Biochemist: The target is bacterial redox-active disulfide protein 2: MEIKVLGIGCPNCQALEREVYNALAELGIAASVQKVKELEEITKHGVFVTPALVINGKVKAAGRVPSRAELKRIIQQEATG

The starting antibody Fv, numbered sequentially along each chain, is: VH: QVQLQQSGPELVRPGASVKMSCKASGYTFTYYSIHWVKQRPGQALEWIGMIYPAKGNPTLNQKFRGKATLNVDKSSNTAYMQLSSLTSEDSAVYYCARFLGEDTYWGQGTTLTVSS VL: DIQMTQSPASLSASVGETVTITCRASENIDNNLTWYQQKQGKSPQLLVYNADNLAEGVPSRFSGSGSGTQFSLKINSLQPEDFGGYFCQHLGVGSITFGGGTKLEVK

The predicted pose of the binder on its target:
């Protein structure tokens, strides 16, 4: 499972990254987590609002920080899909 | 308190250009993109494009390439949009916005009237 | 780009009625859908984010539901202040896209 957190270092971007790590820890799931901070790389994902969450190349959330419960559901769905 | 304050209404002739502004306050301007949206009377909203103030590099909807130019001034926390070669089709209300879930804010809109 | 199809385009209803407005996305957008209210001459006001979360200060008679490609905004027991425009917005991959809007008018 590959997870990317897209953002240029804003507080909401940092919060998303933190919540992703916490969700993975609570689920006991190992995943590759990459921070993508370069604007050109962010827009190559087709994302024009940040923070954004990308899992296995699919944009799962943009312009928001999902709740811990929602993140766990998203991660579990992508892990079993 | 987050606020996006837009410049006042514009009345212009066809073929002219206009520049409108969106001043941000209540948050760190360079952290989030500013988006521009067009709404003609009685019609749906159209996304024009966005700009990240930190880098100043805009992304435009292809429909608005050659029509709209987006810029920022980081020292005044202000985003700008210039519209060129104006026609009656450009008569609309133009909004700036910051999209961030529950913390989404819209400017009050700038009315542009293009009249011969 | 992801296209949002909103229906109905207009809707007449009386105070106290319950109405439902729908948006369909051209492809799966998970729960990345926002609902706005827009009064004539005013900027959009946030109603629902993430498909089913009410924004602060929004009355509980509003509710959002759906995921994937089909979404609904429901207004129970309409009040006089609820008449106006409503539209959905997709935030995700590609250009930002909006539904065509629904005009909710008093019968």
């Amino acid at each position: 499972m590959e997870i990317k957190v897209l953002g240029i270092g804003c507080p909401n971007c940092q919060a998303l990254e933190r919540e992703v790590y916490n969700a993975l820890a609570e689920l006991g799931i190992a995943a590759s987590v990459q921070k993508v901070k370069e604007l050109e790389e962010i827009t190559k994902h087709g994302v024009f609002v940040t923070p954004a969450l990308v899992i296995n190349g699919k944009v799962k959330a943009a312009g928001r920080v999902p709740s811990r419960a929602e993140l766990k559901r998203i991660i579990q769905q992508e892990a079993t899909g | 308190q987050v606020q996006l304050q837009q410049s006042g209404p514009e009345l212009v002739r066809p073929g002219a250009s206009v520049k409108m502004s969106c001043k941000a306050s209540g948050y760190t301007f360079t952290y989030y993109s500013i988006h521009w949206v067009k709404q003609r009377p009685g019609q749906a909203l159209e996304w024009i494009g966005m700009i990240y103030p930190a880098k100043g590099n805009p992304t435009l909807n292809q429909k608005f390439r050659g029509k709209a130019t987006l810029n920022v001034d980081k020292s005044s926390n202000t985003a700008y949009m210039q519209l060129s070669s104006l026609t009656s089709e450009d008569s609309a209300v133009y909004y700036c916005a910051r999209f961030l879930g529950e913390d989404t804010y819209w400017g009050q809109g700038t009315t542009l009237t293009v009249s011969s | 780009d992801i296209q949002m199809t909103q229906s109905p385009a207009s809707l007449s209803a009386s105070v106290g009625e319950t109405v439902t407005i729908t948006c369909r996305a051209s492809e799966n957008i998970d729960n990345n859908l926002t609902w706005y209210q827009q009064k004539q001459g005013k900027s959009p006001q946030l109603l629902v984010y993430n498909a089913d979360n009410l924004a602060e200060g929004v009355p509980s008679r509003f509710s959002g539901s759906g995921s994937g490609t089909q979404f609904s905004l429901k207004i129970n027991s309409l009040q006089p202040e609820d008449f106006g425009g409503y539209f959905c917005q997709h935030l995700g991959v590609g250009s930002i896209t909006f539904g065509g809007g629904t005009k909710l008018e008093v019968k």

Structural biologist: All structures and outcomes here are a model's predictions, plausible but never measured.

Biochemist: VH Tyr32, in CDR-H1, touches target Cys10 and hydrogen-bonds to Asn12, while VL Ser95 grazes target Phe48. True or false: VH p.Tyr32Ile/VL p.Ser95Met would favor binding.

Structural biologist: False; predicted binding weakens, and no reliable pose emerges. Isoleucine cannot make tyrosine's hydrogen bond, but either replacement could be responsible.

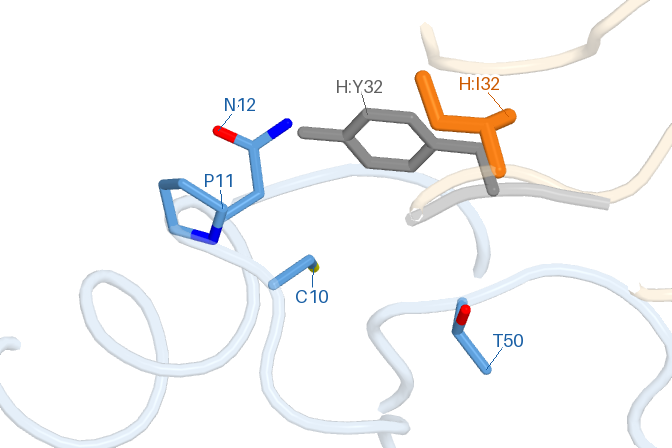
VH p.Tyr32Ile near target Cys10 and Asn12, with the old side chain gray, the new orange and the target blue. Here and below, any dashes link polar atoms that lie close in one sampled model; a bond that most other predictions lack is treated as absent in the text.

Biochemist: VH Met50, in CDR-H2, lies against target Phe48. Is p.Met50Glu a gain-of-affinity replacement?

Structural biologist: No, predicted affinity falls sharply. The pose is uncertain, but burying a charge against an aromatic ring is probably costly.

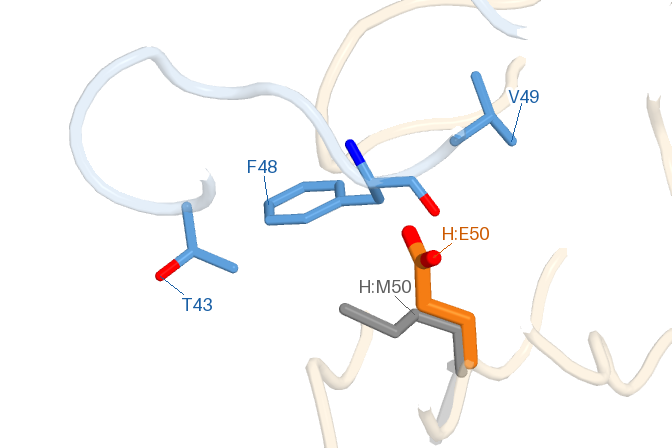
VH p.Met50Glu, laid onto the parent's pose, near target Phe48.

Biochemist: VL Asn31, in CDR-L1, hydrogen-bonds to target Arg64 and Glu70. How does p.Asn31Leu affect the bound state?

Structural biologist: It is predicted to stabilise it, so this variant becomes the parent. Leucine rests against Glu70, and VH Tyr52 gains contact with target Phe48 and a hydrogen bond to the Val47 backbone. Perhaps asparagine's bonds were worth little more than bonds to water.

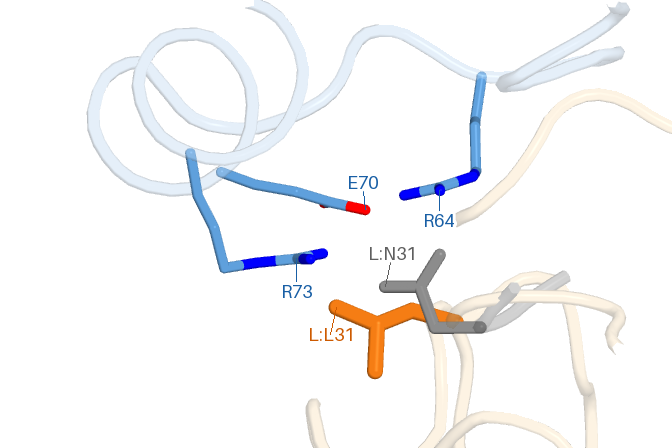
VL p.Asn31Leu near target Arg64, Glu70 and Arg73.

Biochemist: Besides that bond, VH Tyr52 touches target Leu39, Thr43, Phe48 and Thr50. VL Gly94, in CDR-L3, bonds backbone to backbone with target Gly46. Your verdict on VH p.Tyr52Lys/VL p.Gly94Ala: tighter, looser or the same?

Structural biologist: Much looser, the model predicts, with no dependable pose. Lysine may suit that largely nonpolar patch poorly, and alanine may strain the loop; their effects cannot be separated.

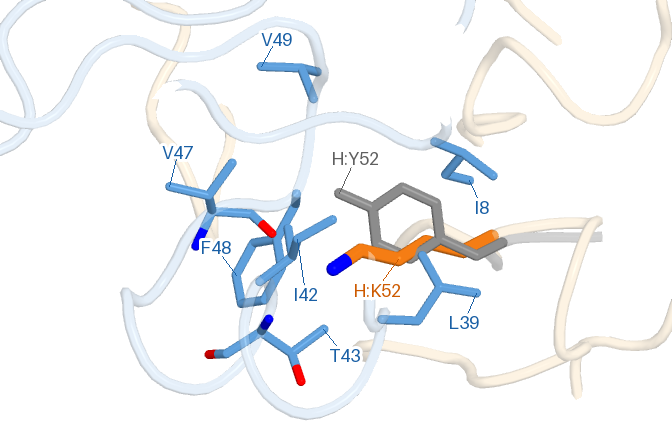
VH p.Tyr52Lys, laid onto the parent's pose, near target Leu39, Thr43 and Phe48.

Biochemist: How would binding shift with VH p.Tyr52Ile alone, at that same patch?

Structural biologist: It is predicted to weaken greatly, again without a trustworthy pose. Hydrophobicity seems insufficient; a short, branched chain probably cannot cover what a flat ring does.

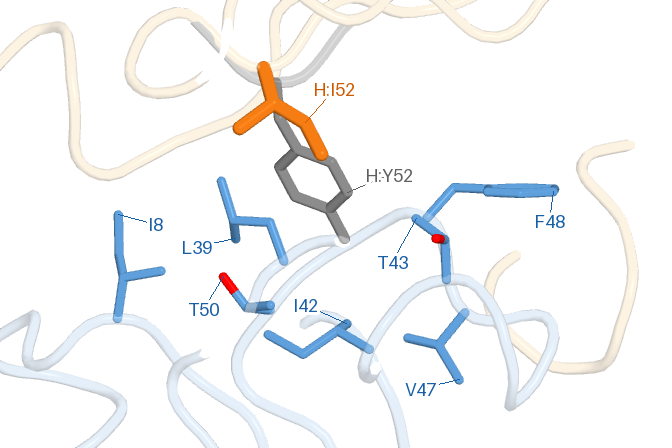
VH p.Tyr52Ile near target Leu39, Thr43, Phe48 and Thr50.

Biochemist: VH Tyr31 lies on target Cys10 and Pro11, while VH Tyr32 meets Cys10 and bonds to Asn12. True or false: VH p.Tyr31His/p.Tyr32Val would favor binding.

Structural biologist: False; predicted binding suffers badly. Histidine keeps only Cys10, valine makes no lasting contact, and VH Tyr52 loses target Val47 and Phe48. The smaller side chains likely leave this loop short of its partners.

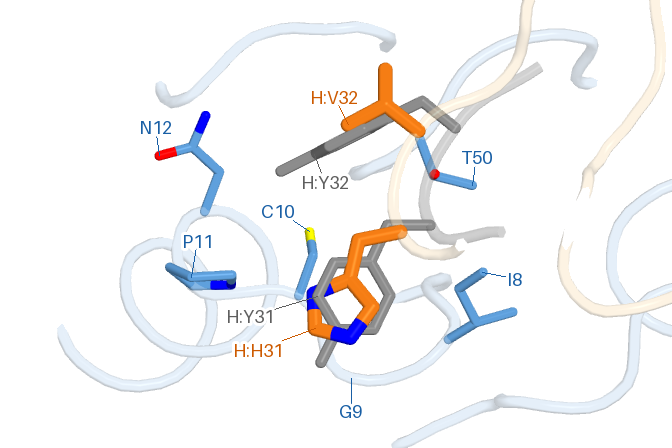
VH p.Tyr31His/p.Tyr32Val near target Cys10, Pro11 and Asn12.

Biochemist: VH Gly101, in CDR-H3, shares a backbone hydrogen bond with target Gly63, and VH Tyr52 still covers the Leu39 patch. Does VH p.Tyr52Phe/p.Gly101Asp gain affinity?

Structural biologist: Yes, predicted affinity improves, and both replacements enter the parent. Phenylalanine keeps target Leu39, Phe48 and Thr50 without the Val47 bond, so the hydroxyl looks dispensable. Aspartate retains the Gly63 bond and leans on target Arg64, whose positive charge may suit it. VH Leu100 also reaches Gly63. Neither replacement can take sole credit.

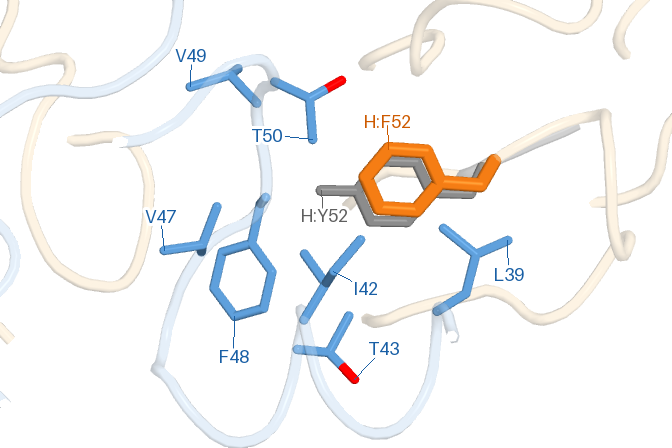
VH p.Tyr52Phe near target Leu39, Phe48 and Thr50.

Biochemist: VL Leu33 has no persistent target contact. What does p.Leu33Phe do to the bound state?

Structural biologist: The modelled complex is stabilised, and this becomes the parent. Phenylalanine makes no steady contact either, while VH Leu100 loses target Gly63 and VL Asn50 loses target Arg64. The contacts don't explain the gain.

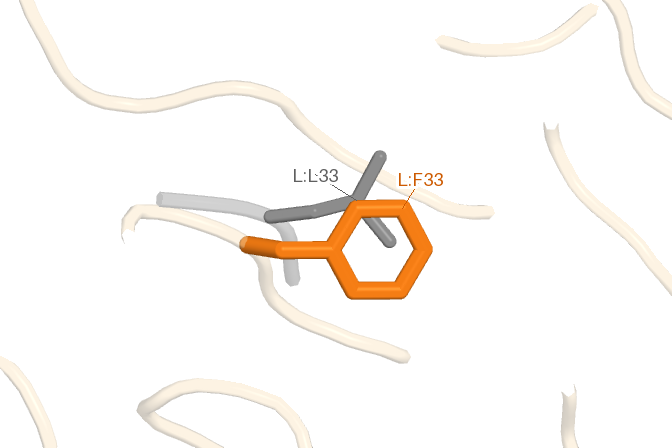
VL p.Leu33Phe, with no target residue close enough to draw.

Biochemist: VL Asn32 hydrogen-bonds to target Arg64 and the Lys60 backbone; VL Leu91 touches target Val49. Is VL p.Asn32Ile/p.Leu91Val tighter, looser or the same?

Structural biologist: Far looser, by prediction. Valine keeps Val49, but isoleucine trades both bonds for contact with target Ala62 and Gly63. VL Asp30 loses its salt bridge to Lys60, and VH His35 and Phe99 leave Val49. New packing elsewhere apparently cannot offset these losses.

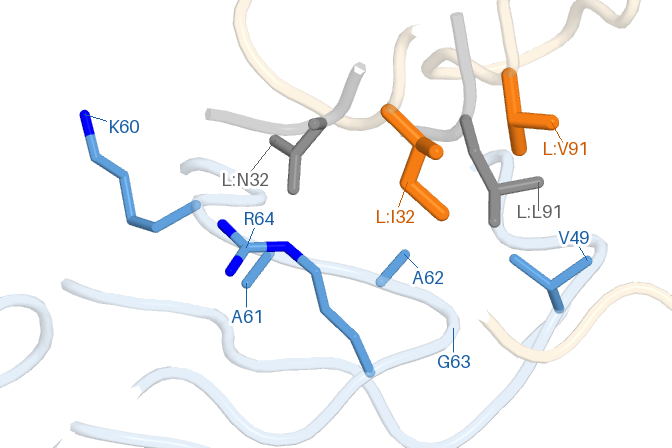
VL p.Asn32Ile/p.Leu91Val near target Val49, Lys60 and Arg64.

Biochemist: VH Leu100 touches only target Asn12, and VL Leu91 sits on target Val49. How would binding shift with VH p.Leu100Tyr/VL p.Leu91Val?

Structural biologist: It is expected to strengthen, and both carry forward. Tyrosine hydrogen-bonds to Asn12 and spreads across target Pro51, Gly63 and Arg64, plausibly outweighing a few contacts lost elsewhere. Valine keeps Val49. Since it appears in both variants, the previous setback more likely came from VL Ile32.

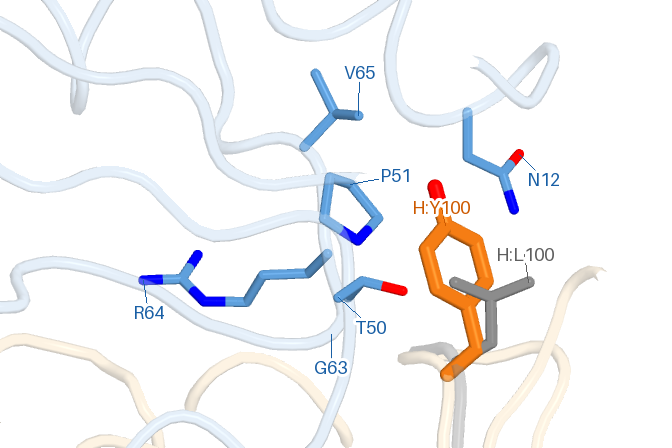
VH p.Leu100Tyr near target Asn12, Pro51, Gly63 and Arg64.

Biochemist: VH Tyr32 and Tyr100 now both hydrogen-bond to target Asn12. True or false: VH p.Tyr32Arg/p.Tyr100Trp would favor binding.

Structural biologist: False; the model strongly disfavors binding. Arginine only brushes Asn12. Tryptophan keeps tyrosine's packing and adds target Val65, but makes no hydrogen bond. Losing both bonds to Asn12 probably outweighs the extra surface.

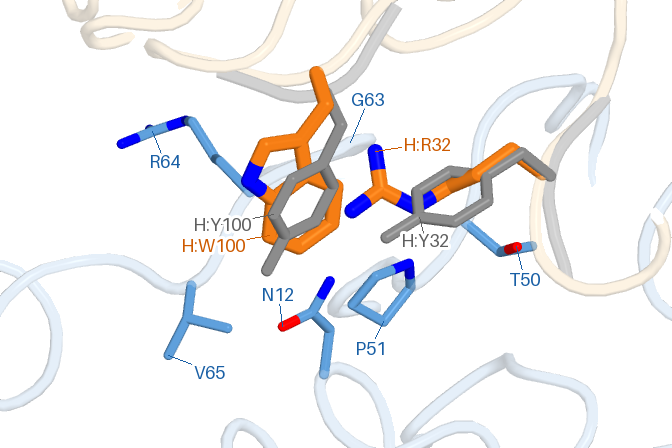
VH p.Tyr32Arg/p.Tyr100Trp near target Asn12, Pro51 and Val65.

Biochemist: VL Gly94 still has its backbone bond to target Gly46. Does p.Gly94Leu gain affinity?

Structural biologist: No, computed affinity drops steeply. The bond survives and leucine touches Gly46, but VL Val93 loses that residue and VH Phe99 loses target Val49. Adding a side chain here probably displaces the neighbours.

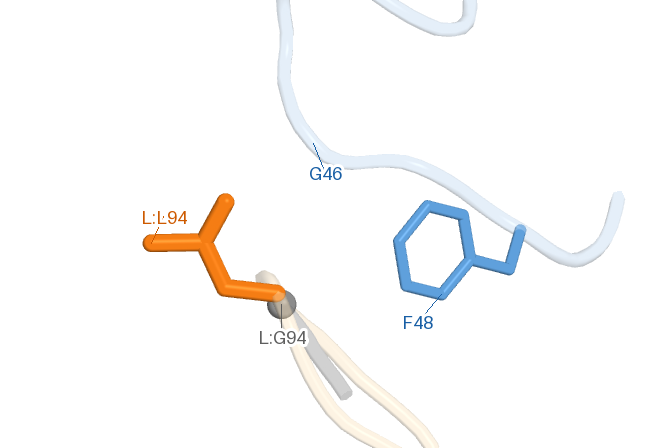
VL p.Gly94Leu near target Gly46 and Phe48.

Biochemist: VH Phe52 covers target Leu39, Thr43, Phe48 and Thr50. How does p.Phe52Ile affect the bound state?

Structural biologist: The predicted complex is greatly destabilised. Isoleucine touches only target Ile8, VH Ser33 loses its bond to the Phe48 backbone, and VH His35 stops packing against that residue. The ring seems to help seat the surrounding interface.

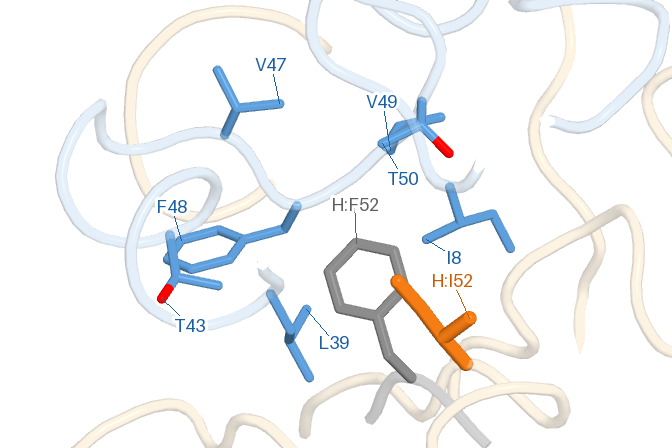
VH p.Phe52Ile near target Ile8, Leu39 and Phe48.

Biochemist: VL Asn32 bonds to target Lys60 and Arg64, while VL Gly92 skims target Gly46, Val59 and Ala62. Your verdict on VL p.Asn32Tyr/p.Gly92Trp?

Structural biologist: Predicted binding is much looser, and no convincing pose forms. Two large rings may crowd this surface and disrupt asparagine's bonds, though either might suffice.

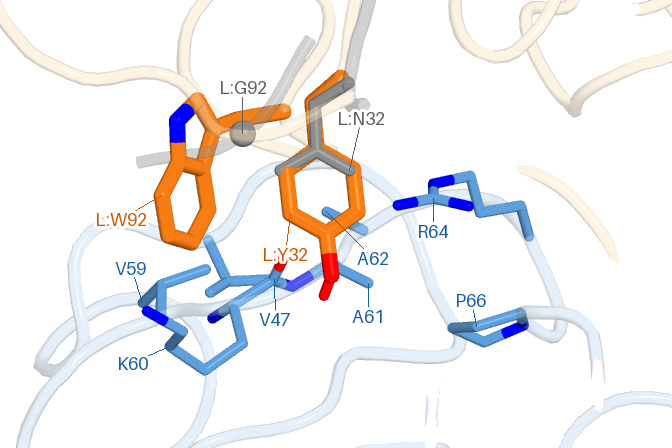
VL p.Asn32Tyr/p.Gly92Trp, laid onto the parent's pose, near target Val59, Lys60 and Arg64.

Biochemist: How would binding shift with VL p.Gly92Ser, at that same lightly touching position?

Structural biologist: It is predicted to stay about the same, so the parent stands. Serine skims the same three residues, apparently fitting without adding anything.

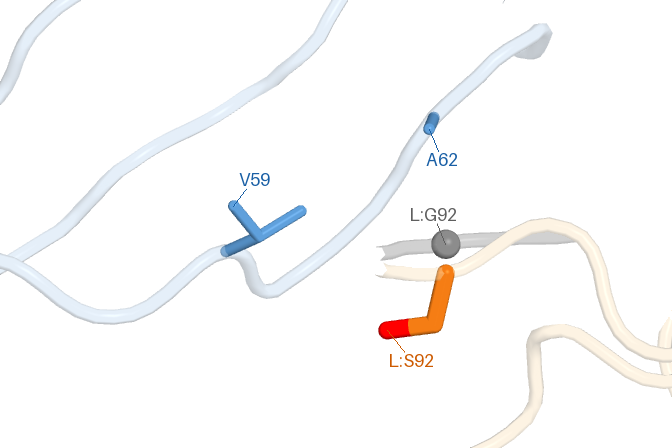
VL p.Gly92Ser near target Val59 and Ala62.

Biochemist: Which design is best overall?

Structural biologist: The current parent, carrying VH p.Tyr52Phe/p.Leu100Tyr/p.Gly101Asp and VL p.Asn31Leu/p.Leu33Phe/p.Leu91Val. Its interface is confidently modelled, and its predicted binding far exceeds that of the starting design. Its sequence is: VH: QVQLQQSGPELVRPGASVKMSCKASGYTFTYYSIHWVKQRPGQALEWIGMIFPAKGNPTLNQKFRGKATLNVDKSSNTAYMQLSSLTSEDSAVYYCARFYDEDTYWGQGTTLTVSS VL: DIQMTQSPASLSASVGETVTITCRASENIDLNFTWYQQKQGKSPQLLVYNADNLAEGVPSRFSGSGSGTQFSLKINSLQPEDFGGYFCQHVGVGSITFGGGTKLEVK

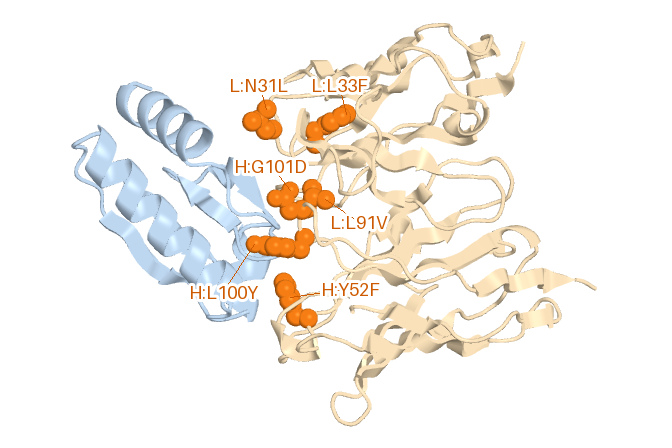
The final complex, with the target pale blue, the binder pale orange and side chains that differ from the start as orange spheres.

Biochemist: What does this target want from a binder?

Structural biologist: The predictions favor largely nonpolar cover for target Phe48 and Val49: an aromatic ring at VH 52 and methionine at VH 50, alongside VH Trp47, VH Phe99 and VL Val91. VH Ser33 and His35 bond to the Phe48 backbone. Around target Cys10 to Asn12, they favor tyrosines at VH 31, 32 and 100, the last two supplying hydrogen bonds.

Near target Lys60 and Arg64, the preferred design keeps polar partners in VL Asp30, VL Asn32 and VH Asp101. VL 31 does better as leucine, and VL 33, off the interface, as phenylalanine.

The predictions argue against a negative charge at VH 50, isoleucine at VH 52, bulk at VL Gly94, and trading the bonds to target Asn12 or Lys60 for packing alone. VL 92 tolerates serine, but is probably best kept small.